# Substitutions in a helical minibinder against a Chloroflexota ester cyclase

The site on this ester cyclase from a Chloroflexota bacterium posed a problem of mixed chemistry. A binder had to cover tryptophans and other nonpolar side chains spread over strands, helices and loops, while accommodating the polar groups among them.

Target sequence: MTDARVQCASSSSDGVGGNAMSAQAKDVVRHYLEAAFVRHEVDQLAPLVSHEGLIKAAQGFVAAFPDINMTFEHTVAEGDWVAVGVSATGTHKGTFQGHAPTGNRWESRATAWYKVSDGRISDSWIVWDWLPIMRAVGAVGEEIKAHP

Starting 70-residue minibinder: SIPRELAIAQNLRLIEAYFEHLDKKYGKMSEKKKQEFKEEFKRESKKKSSIKFEEFLFDFLKKIEEEYKK

In silico complex, binder last:
């Protein structure tokens, strides 16, 4: 007598459709940010990022600021877009946008926007507060004391 | 897109701060010329892909400073 599945089937209470897609998108973005801008594993981003230009941009940023460290304040998602508030610190140790390394430290904030398609980041828009970084790299003439 | 427009708005605020810096360094640029730069930045930024967006910003800041040096 095999007239029904008597075993407990997996529940769908953890969301189906939109909620599951948003949770996956947040996870992809968080893993990417941690890999790139906390652990600096920028040669291993292809599983998380489908756009080669975005990978190269992350590699360039970490090359300029190899000790960059991000912390995250809020992560929100709707559909295939994720927005995250970040605070970041770094030291200017590589050429950045034509500016030779100064050794200056900076601290700033950004709102980072990511589109996730097919489980990977396909677009990125980072809205930085650039002024502390520009001071650190010497782009705006204000001296920032470096510790010897 | 909405993230693009937010990035443009924030970068225009940076450009305004940069004008104040360059005014002190090289002498004041006319408000008319500053407005022309801001309009050009908005127009050209809407054409940039996400991967070109930051490069364009920094190239544009260099363009502004070169105008002050004339």
């Amino acid at each position: 007598m095999t007239d029904a599945r008597v075993q407990c089937a997996s529940s769908s209470s953890d969301g189906v459709g939109g909620n599951a897609m948003s949770a996956q998108a947040k996870d992809v973005v968080r893993h990417y940010l941690e890999a790139a801008f906390v652990r600096h594993e920028v040669d291993q981003l292809a599983p998380l990022v489908s756009h080669e230009g975005l990978i190269k941009a992350a590699q360039g940023f970490v090359a300029a600021f190899p000790d960059i460290n991000m912390t995250f304040e809020h992560t929100v998602a709707e559909g295939d877009w994720v927005a995250v508030g970040v605070s970041a610190t770094g030291t200017h140790k590589g050429t950045f946008q034509g500016h030779a390394p100064t050794g200056n430290r900076w601290e700033s904030r950004a709102t980072a926007w990511y589109k996730v398609s097919d489980g990977r980041i396909s677009d990125s828009w980072i809205v930085w507060d650039w002024l502390p970084i520009m001071r650190a790299v010497g782009a705006v003439g204000e001296e920032i004391k470096a510790h010897p | 897109s909405i993230p693009r427009e937010l990035a443009i708005a924030q970068n225009l605020r940076l450009i305004e701060a940069y004008f104040e810096h360059l005014d002190k360094k090289y002498g004041k640029m006319s408000e008319k010329k500053k407005q022309e730069f801001k309009e050009e930045f908005k127009r050209e930024s809407k054409k940039k892909s996400s991967i070109k967006f930051e490069e364009f910003l920094f190239d544009f800041l260099k363009k502004i400073e070169e105008e002050y040096k004339k």

All structures and binding changes described here were predicted computationally, and none was observed experimentally. Each candidate was made from the working design, the best up to that point, and compared with it. Residues belong to the binder unless identified as the target's.

## 1. S50G

S50, in helix 3, hydrogen-bonded to target D123 and rested against target W125. Glycine was favored by the calculation and entered the working design. It only grazed target D123, S124 and W125, while Y18 gained contact with target A139. Removing the side chain may have let the neighboring backbone settle against the target strand.

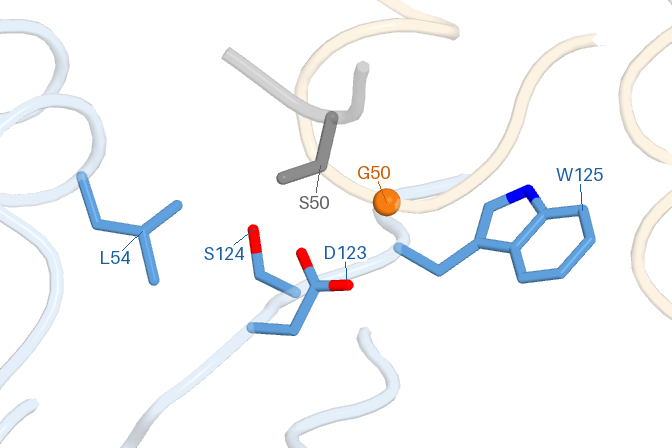
S50G near target L54, D123, S124 and W125, with the old side chain gray, the new orange and target residues blue. In every panel, a dashed line is a polar contact in that particular model; the text counts only contacts that most of the models share.

## 2. L14S

L14, in helix 1, lay against target W130, L131 and M134. Serine was expected to reduce affinity sharply. It retained only target M134, which F58 no longer reached, although I51 gained target D123. A small polar group probably left this hydrophobic patch poorly covered.

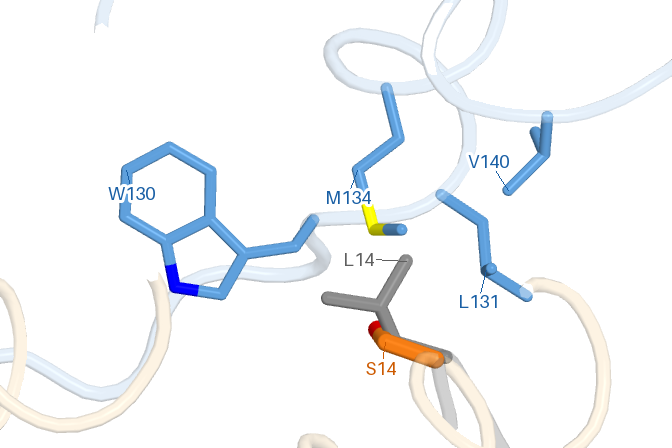
L14S beside target W130, L131, M134 and V140.

## 3. F58H

The ring of F58, in helix 3, contacted target F96, Q97, W130 and M134. The histidine candidate came out behind in the prediction. Its smaller, more polar ring kept the other partners but lost target M134, suggesting a less complete nonpolar fit.

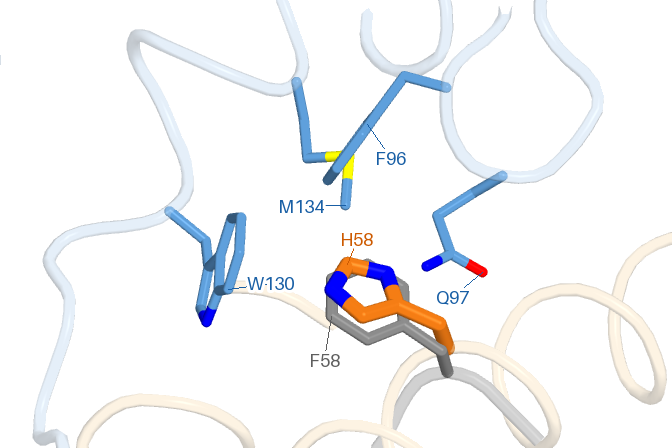
F58H among target F96, Q97, W130 and M134.

## 4. L14E

Glutamate replaced the leucine covering target W130, L131 and M134. The calculation strongly disfavored it. No reliable bound arrangement emerged, plausibly because burying a carboxylate against nonpolar groups strips away water without offering compensating partners.

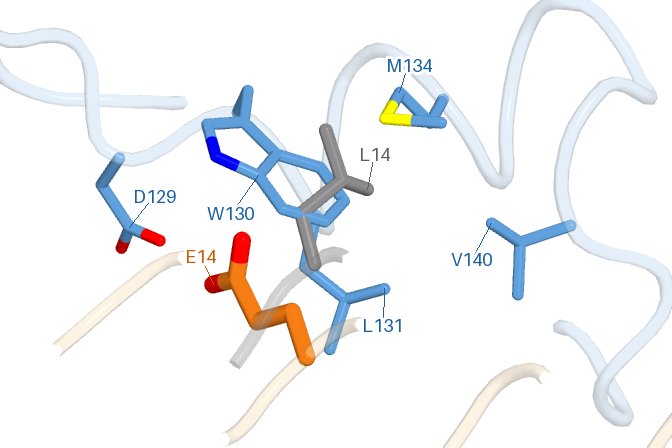
L14E near target D129, W130, L131, M134 and V140.

## 5. R4D+A17I

In helix 1, R4 lay against target W125, and A17 scarcely reached target L131 and V140. The pair came out far behind in the prediction. D4 still met target W125, I17 contacted target L131 and I144, and Y18 shifted from target A139 to M134. Either charge reversal or added bulk could have been responsible.

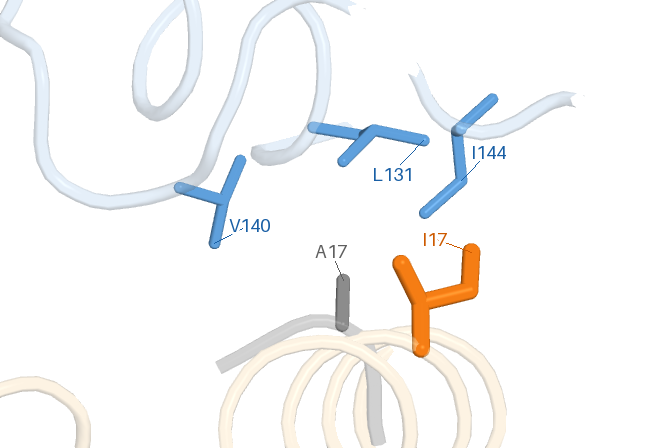
A17I beside target L131, V140 and I144.

## 6. F58Y

Tyrosine added a hydroxyl to the ring lying among target F96, Q97, W130 and M134. A large loss of affinity was predicted. The binder could not be placed with confidence, so it is only an inference that the hydroxyl lacked room or a hydrogen-bonding partner.

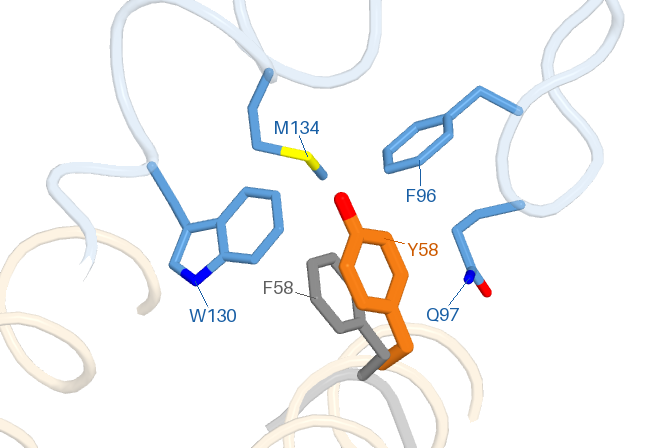
F58Y with target F96, Q97, W130 and M134.

## 7. L14V

Valine shortened the side chain facing target W130, L131 and M134. This substitution was disfavored by the calculation, though less severely than serine or glutamate. V14 kept target L131 and M134 but lost W130, suggesting that the position needed reach as well as hydrophobicity.

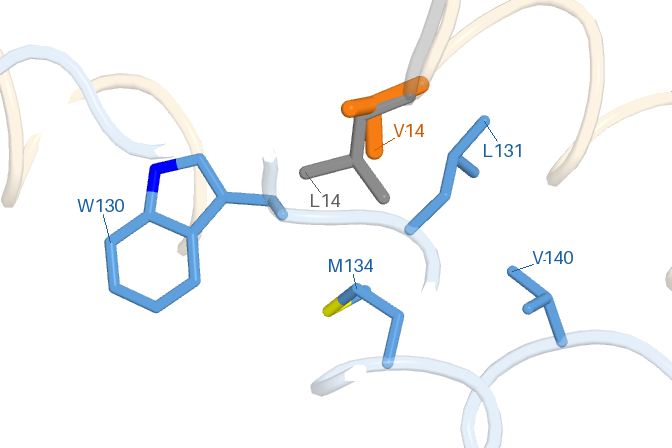
L14V near target W130, L131, M134 and V140.

## 8. E54L

E54, in helix 3, rested on target W130. Leucine was expected to reduce affinity greatly. The modelled complex was too uncertain to assign contacts, but glutamate's polar end may have supplied something that hydrocarbon alone could not.

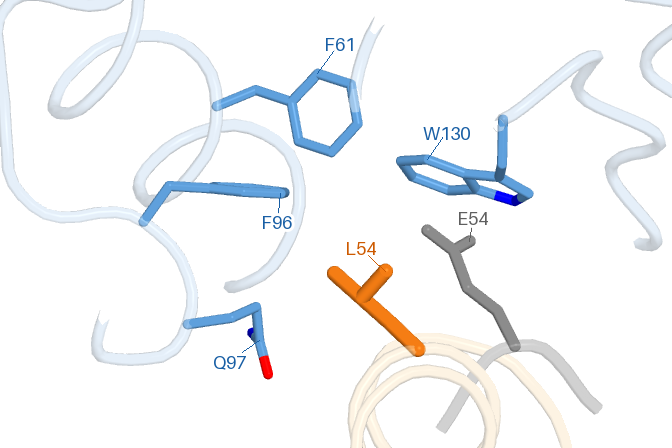
Binder E54L near target F61, F96, Q97 and W130.

## 9. F58L

Leucine replaced the aromatic ring contacting target F96, Q97, W130 and M134. The candidate fell far behind in the prediction and yielded no dependable binding geometry. Given the milder penalty for histidine, a flat ring of suitable size appeared to matter more than hydrophobicity alone.

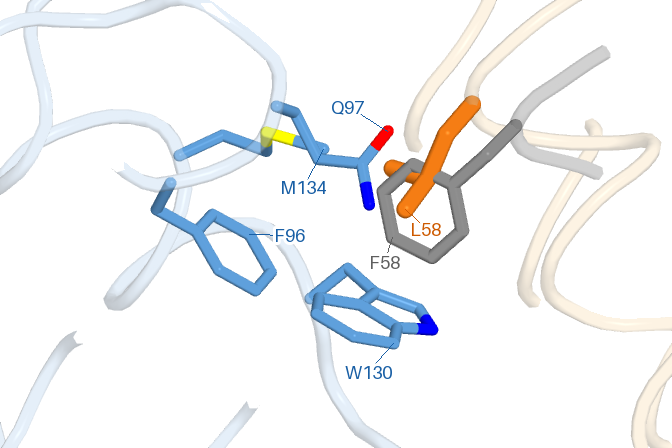
F58L beside target F96, Q97, W130 and M134.

## 10. A17L+L61G

A17 brushed target L131 and V140, while L61, in helix 3, lightly touched target M134. Together the substitutions were heavily disfavored by the calculation, and the binder's placement was uncertain. Crowding at position 17 and destabilization of helix 3 by glycine were both possible causes.

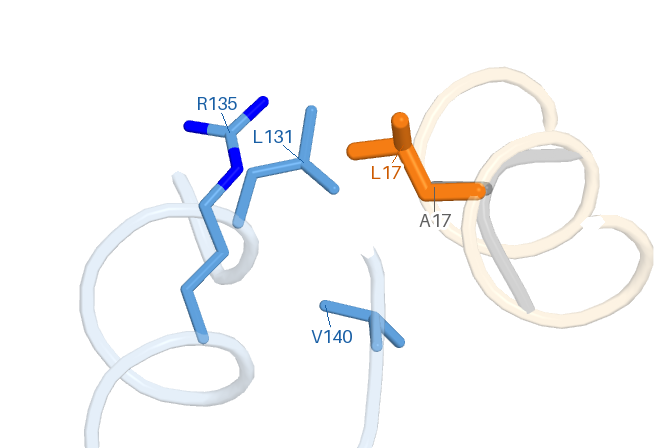
A17L overlaid on the working design's pose, near target L131, R135 and V140.

## 11. Y18H

Y18, in helix 1, leaned on target loop residues A139 and V140. Histidine was expected to reduce affinity. It only skimmed those residues, probably because the smaller ring spanned the gap less well.

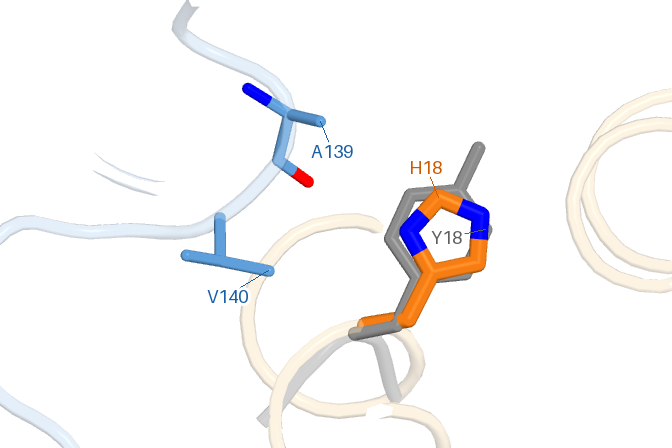
Y18H beside target A139 and V140.

## 12. L6Y

L6, in helix 1, made marginal contact with target V127. Tyrosine came out about level in the prediction and was not retained. Y6 settled against target V127 and A17 against target V140, so additional contact did not by itself improve the design.

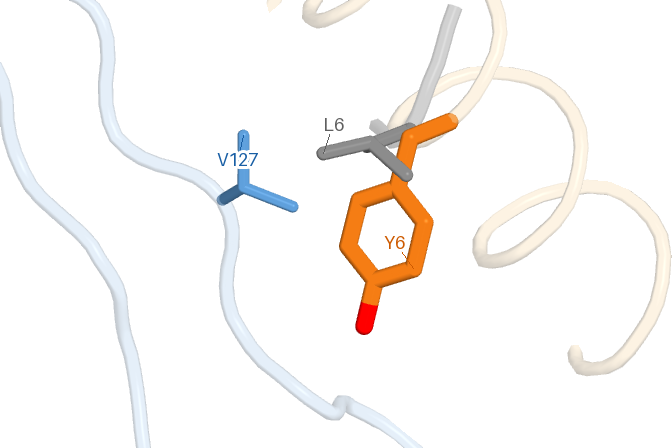
L6Y next to target V127.

## 13. Q10E

Q10, in helix 1, grazed target V127, W128 and D129. Glutamate was expected to enhance affinity and joined S50G in the working design. E10 sat near the like-charged target D129, I51 gained target D123, and L14 lost target L131. These contacts did not readily explain the gain, since neighboring carboxylates ordinarily repel.

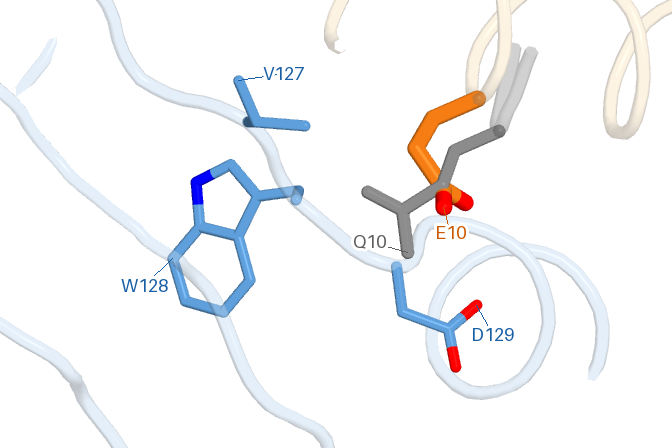
Q10E near target V127, W128 and D129.

## 14. L6Y+G50W

L6 now rested on target V127, and G50 just reached target D123, S124 and W125. The calculation strongly disfavored the combination. Y6 had no persistent contact, while W50 lay against target D123 and W125. I51 lost a backbone hydrogen bond to target S124, and E10 no longer neighbored target D129. Because L6Y alone had been neutral, albeit before Q10E, the likelier cause was tryptophan wedging the backbones apart.

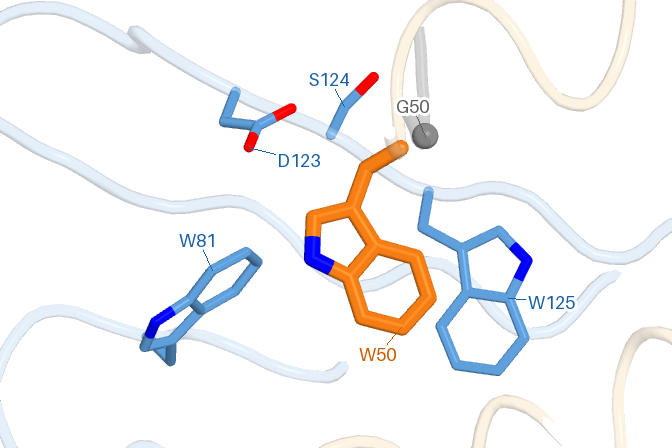
G50W among target W81, D123, S124 and W125.

## 15. R4K

Lysine preserved the positive charge of R4, which contacted target W125. It came out behind in the prediction. K4 still met that tryptophan, but P3 no longer did. Arginine's flat guanidinium group may have suited the indole ring better and helped position the start of helix 1.

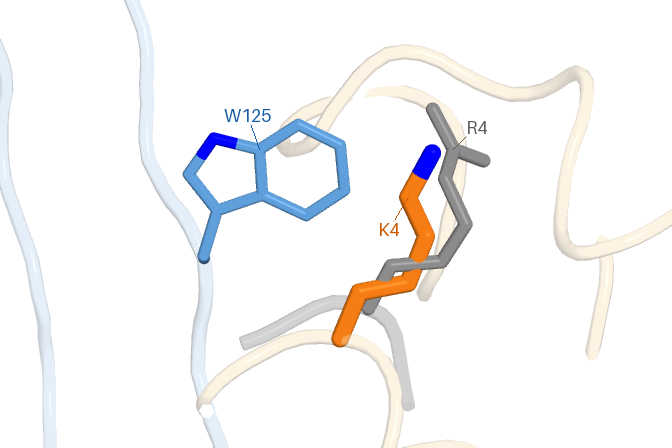
R4K against target W125.

## 16. E10D

Aspartate shortened the acidic side chain near target D129. The expected result was a steep reduction in affinity. D10 only brushed target V127, L6 lost that residue, and I51 lost target H51 and D123, although L14 regained target L131. The length shared by glutamate and glutamine therefore seemed important for seating the binder.

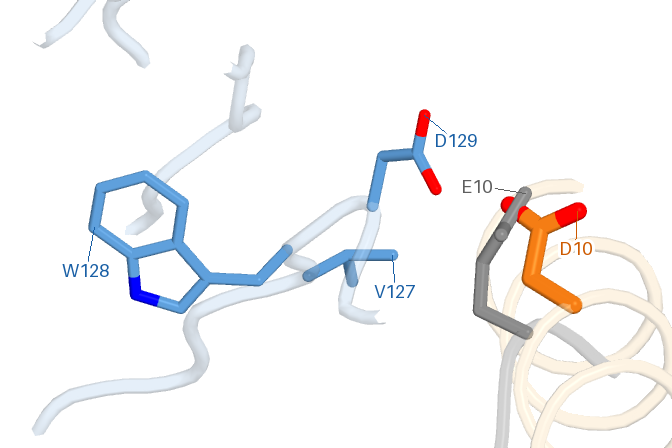
E10D beside target V127, W128 and D129.

## 17. Q35E+K48V

Q35, in helix 2, had no persistent target contact, and the loop residue K48 grazed target W125. The pair came out ahead in the prediction and was carried forward. Neither new side chain engaged the target more closely. Elsewhere, I2 gained target W113 and both L14 and A17 gained target L131, while L6 lost target V127 and Y18 lost target A139. An indirect effect of charge or loop shape was plausible, but neither substitution could be credited alone.

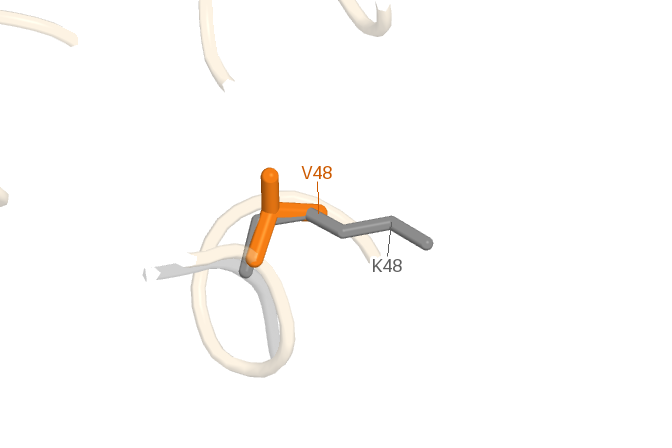
K48V, with no target residue near enough to be drawn.

## 18. E54F

E54 now hydrogen-bonded to target Q97 besides resting on target W130. Phenylalanine was disfavored by a wide margin in the calculation. Its ring contacted target F61, F96, Q97 and W130, but I2, A17 and Y18 lost target W113, L131 and M134, respectively. As with leucine, nonpolar bulk apparently could not replace the polar group.

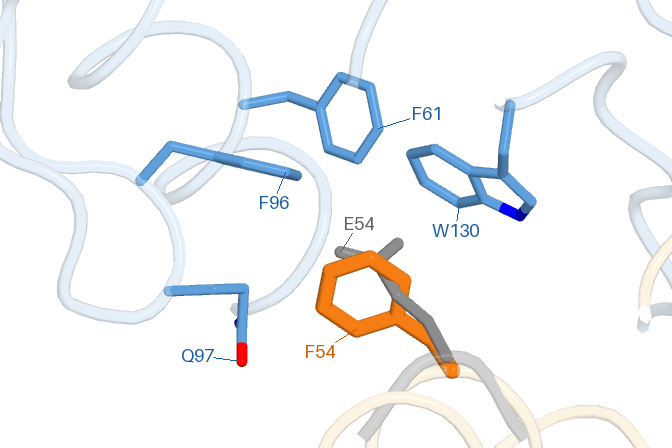
Binder E54F among target F61, F96, Q97 and W130.

## 19. A7S

The methyl group of A7, in helix 1, sat against target W125. Serine was expected to reduce affinity. It kept that contact, and L6 and Y18 regained target V127 and A139, respectively, but I2, A17 and Y18 lost target W113, L131 and M134. A hydroxyl against the indole may have shifted the helix.

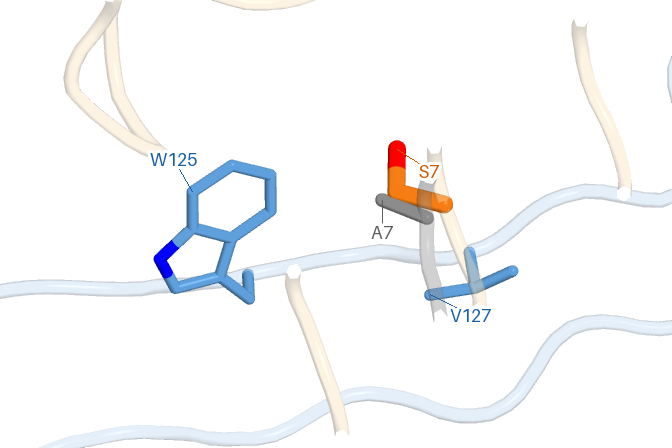
A7S near target W125 and V127.

## The resulting design

The best design was candidate 17, carrying Q10E+Q35E+K48V+S50G. It came out far ahead of the starting minibinder in the prediction, with a confidently modelled interface.

Final sequence: SIPRELAIAENLRLIEAYFEHLDKKYGKMSEKKKEEFKEEFKRESKKVSGIKFEEFLFDFLKKIEEEYKK

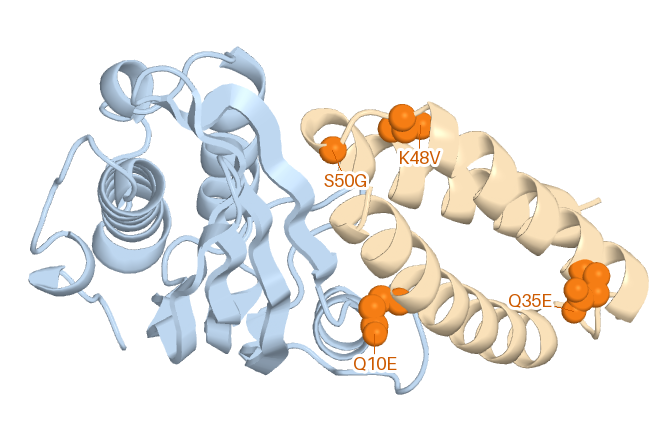
The final complex, with the target pale blue, the binder pale orange and side chains differing from the start as orange spheres.

The predictions favored closely fitted nonpolar side chains around target W130 and M134. Leucine at binder position 14 outperformed shorter or polar replacements, and phenylalanine at 58 outperformed histidine, tyrosine and leucine. Nearby, they favored E54, which hydrogen-bonded to target Q97, over hydrophobic alternatives, and Y18 over histidine against target V140. H21, F53 and L57 also lined the interface but were never varied.

Along the target strand bearing W125, the predictions favored arginine at binder position 4, alanine at 7, glutamate at 10 and glycine at 50, next to the backbone hydrogen bond between I51 and target S124. They argued against shortening E10 or making A7 polar and, less certainly because those substitutions came in pairs, against bulky side chains at positions 17 and 50.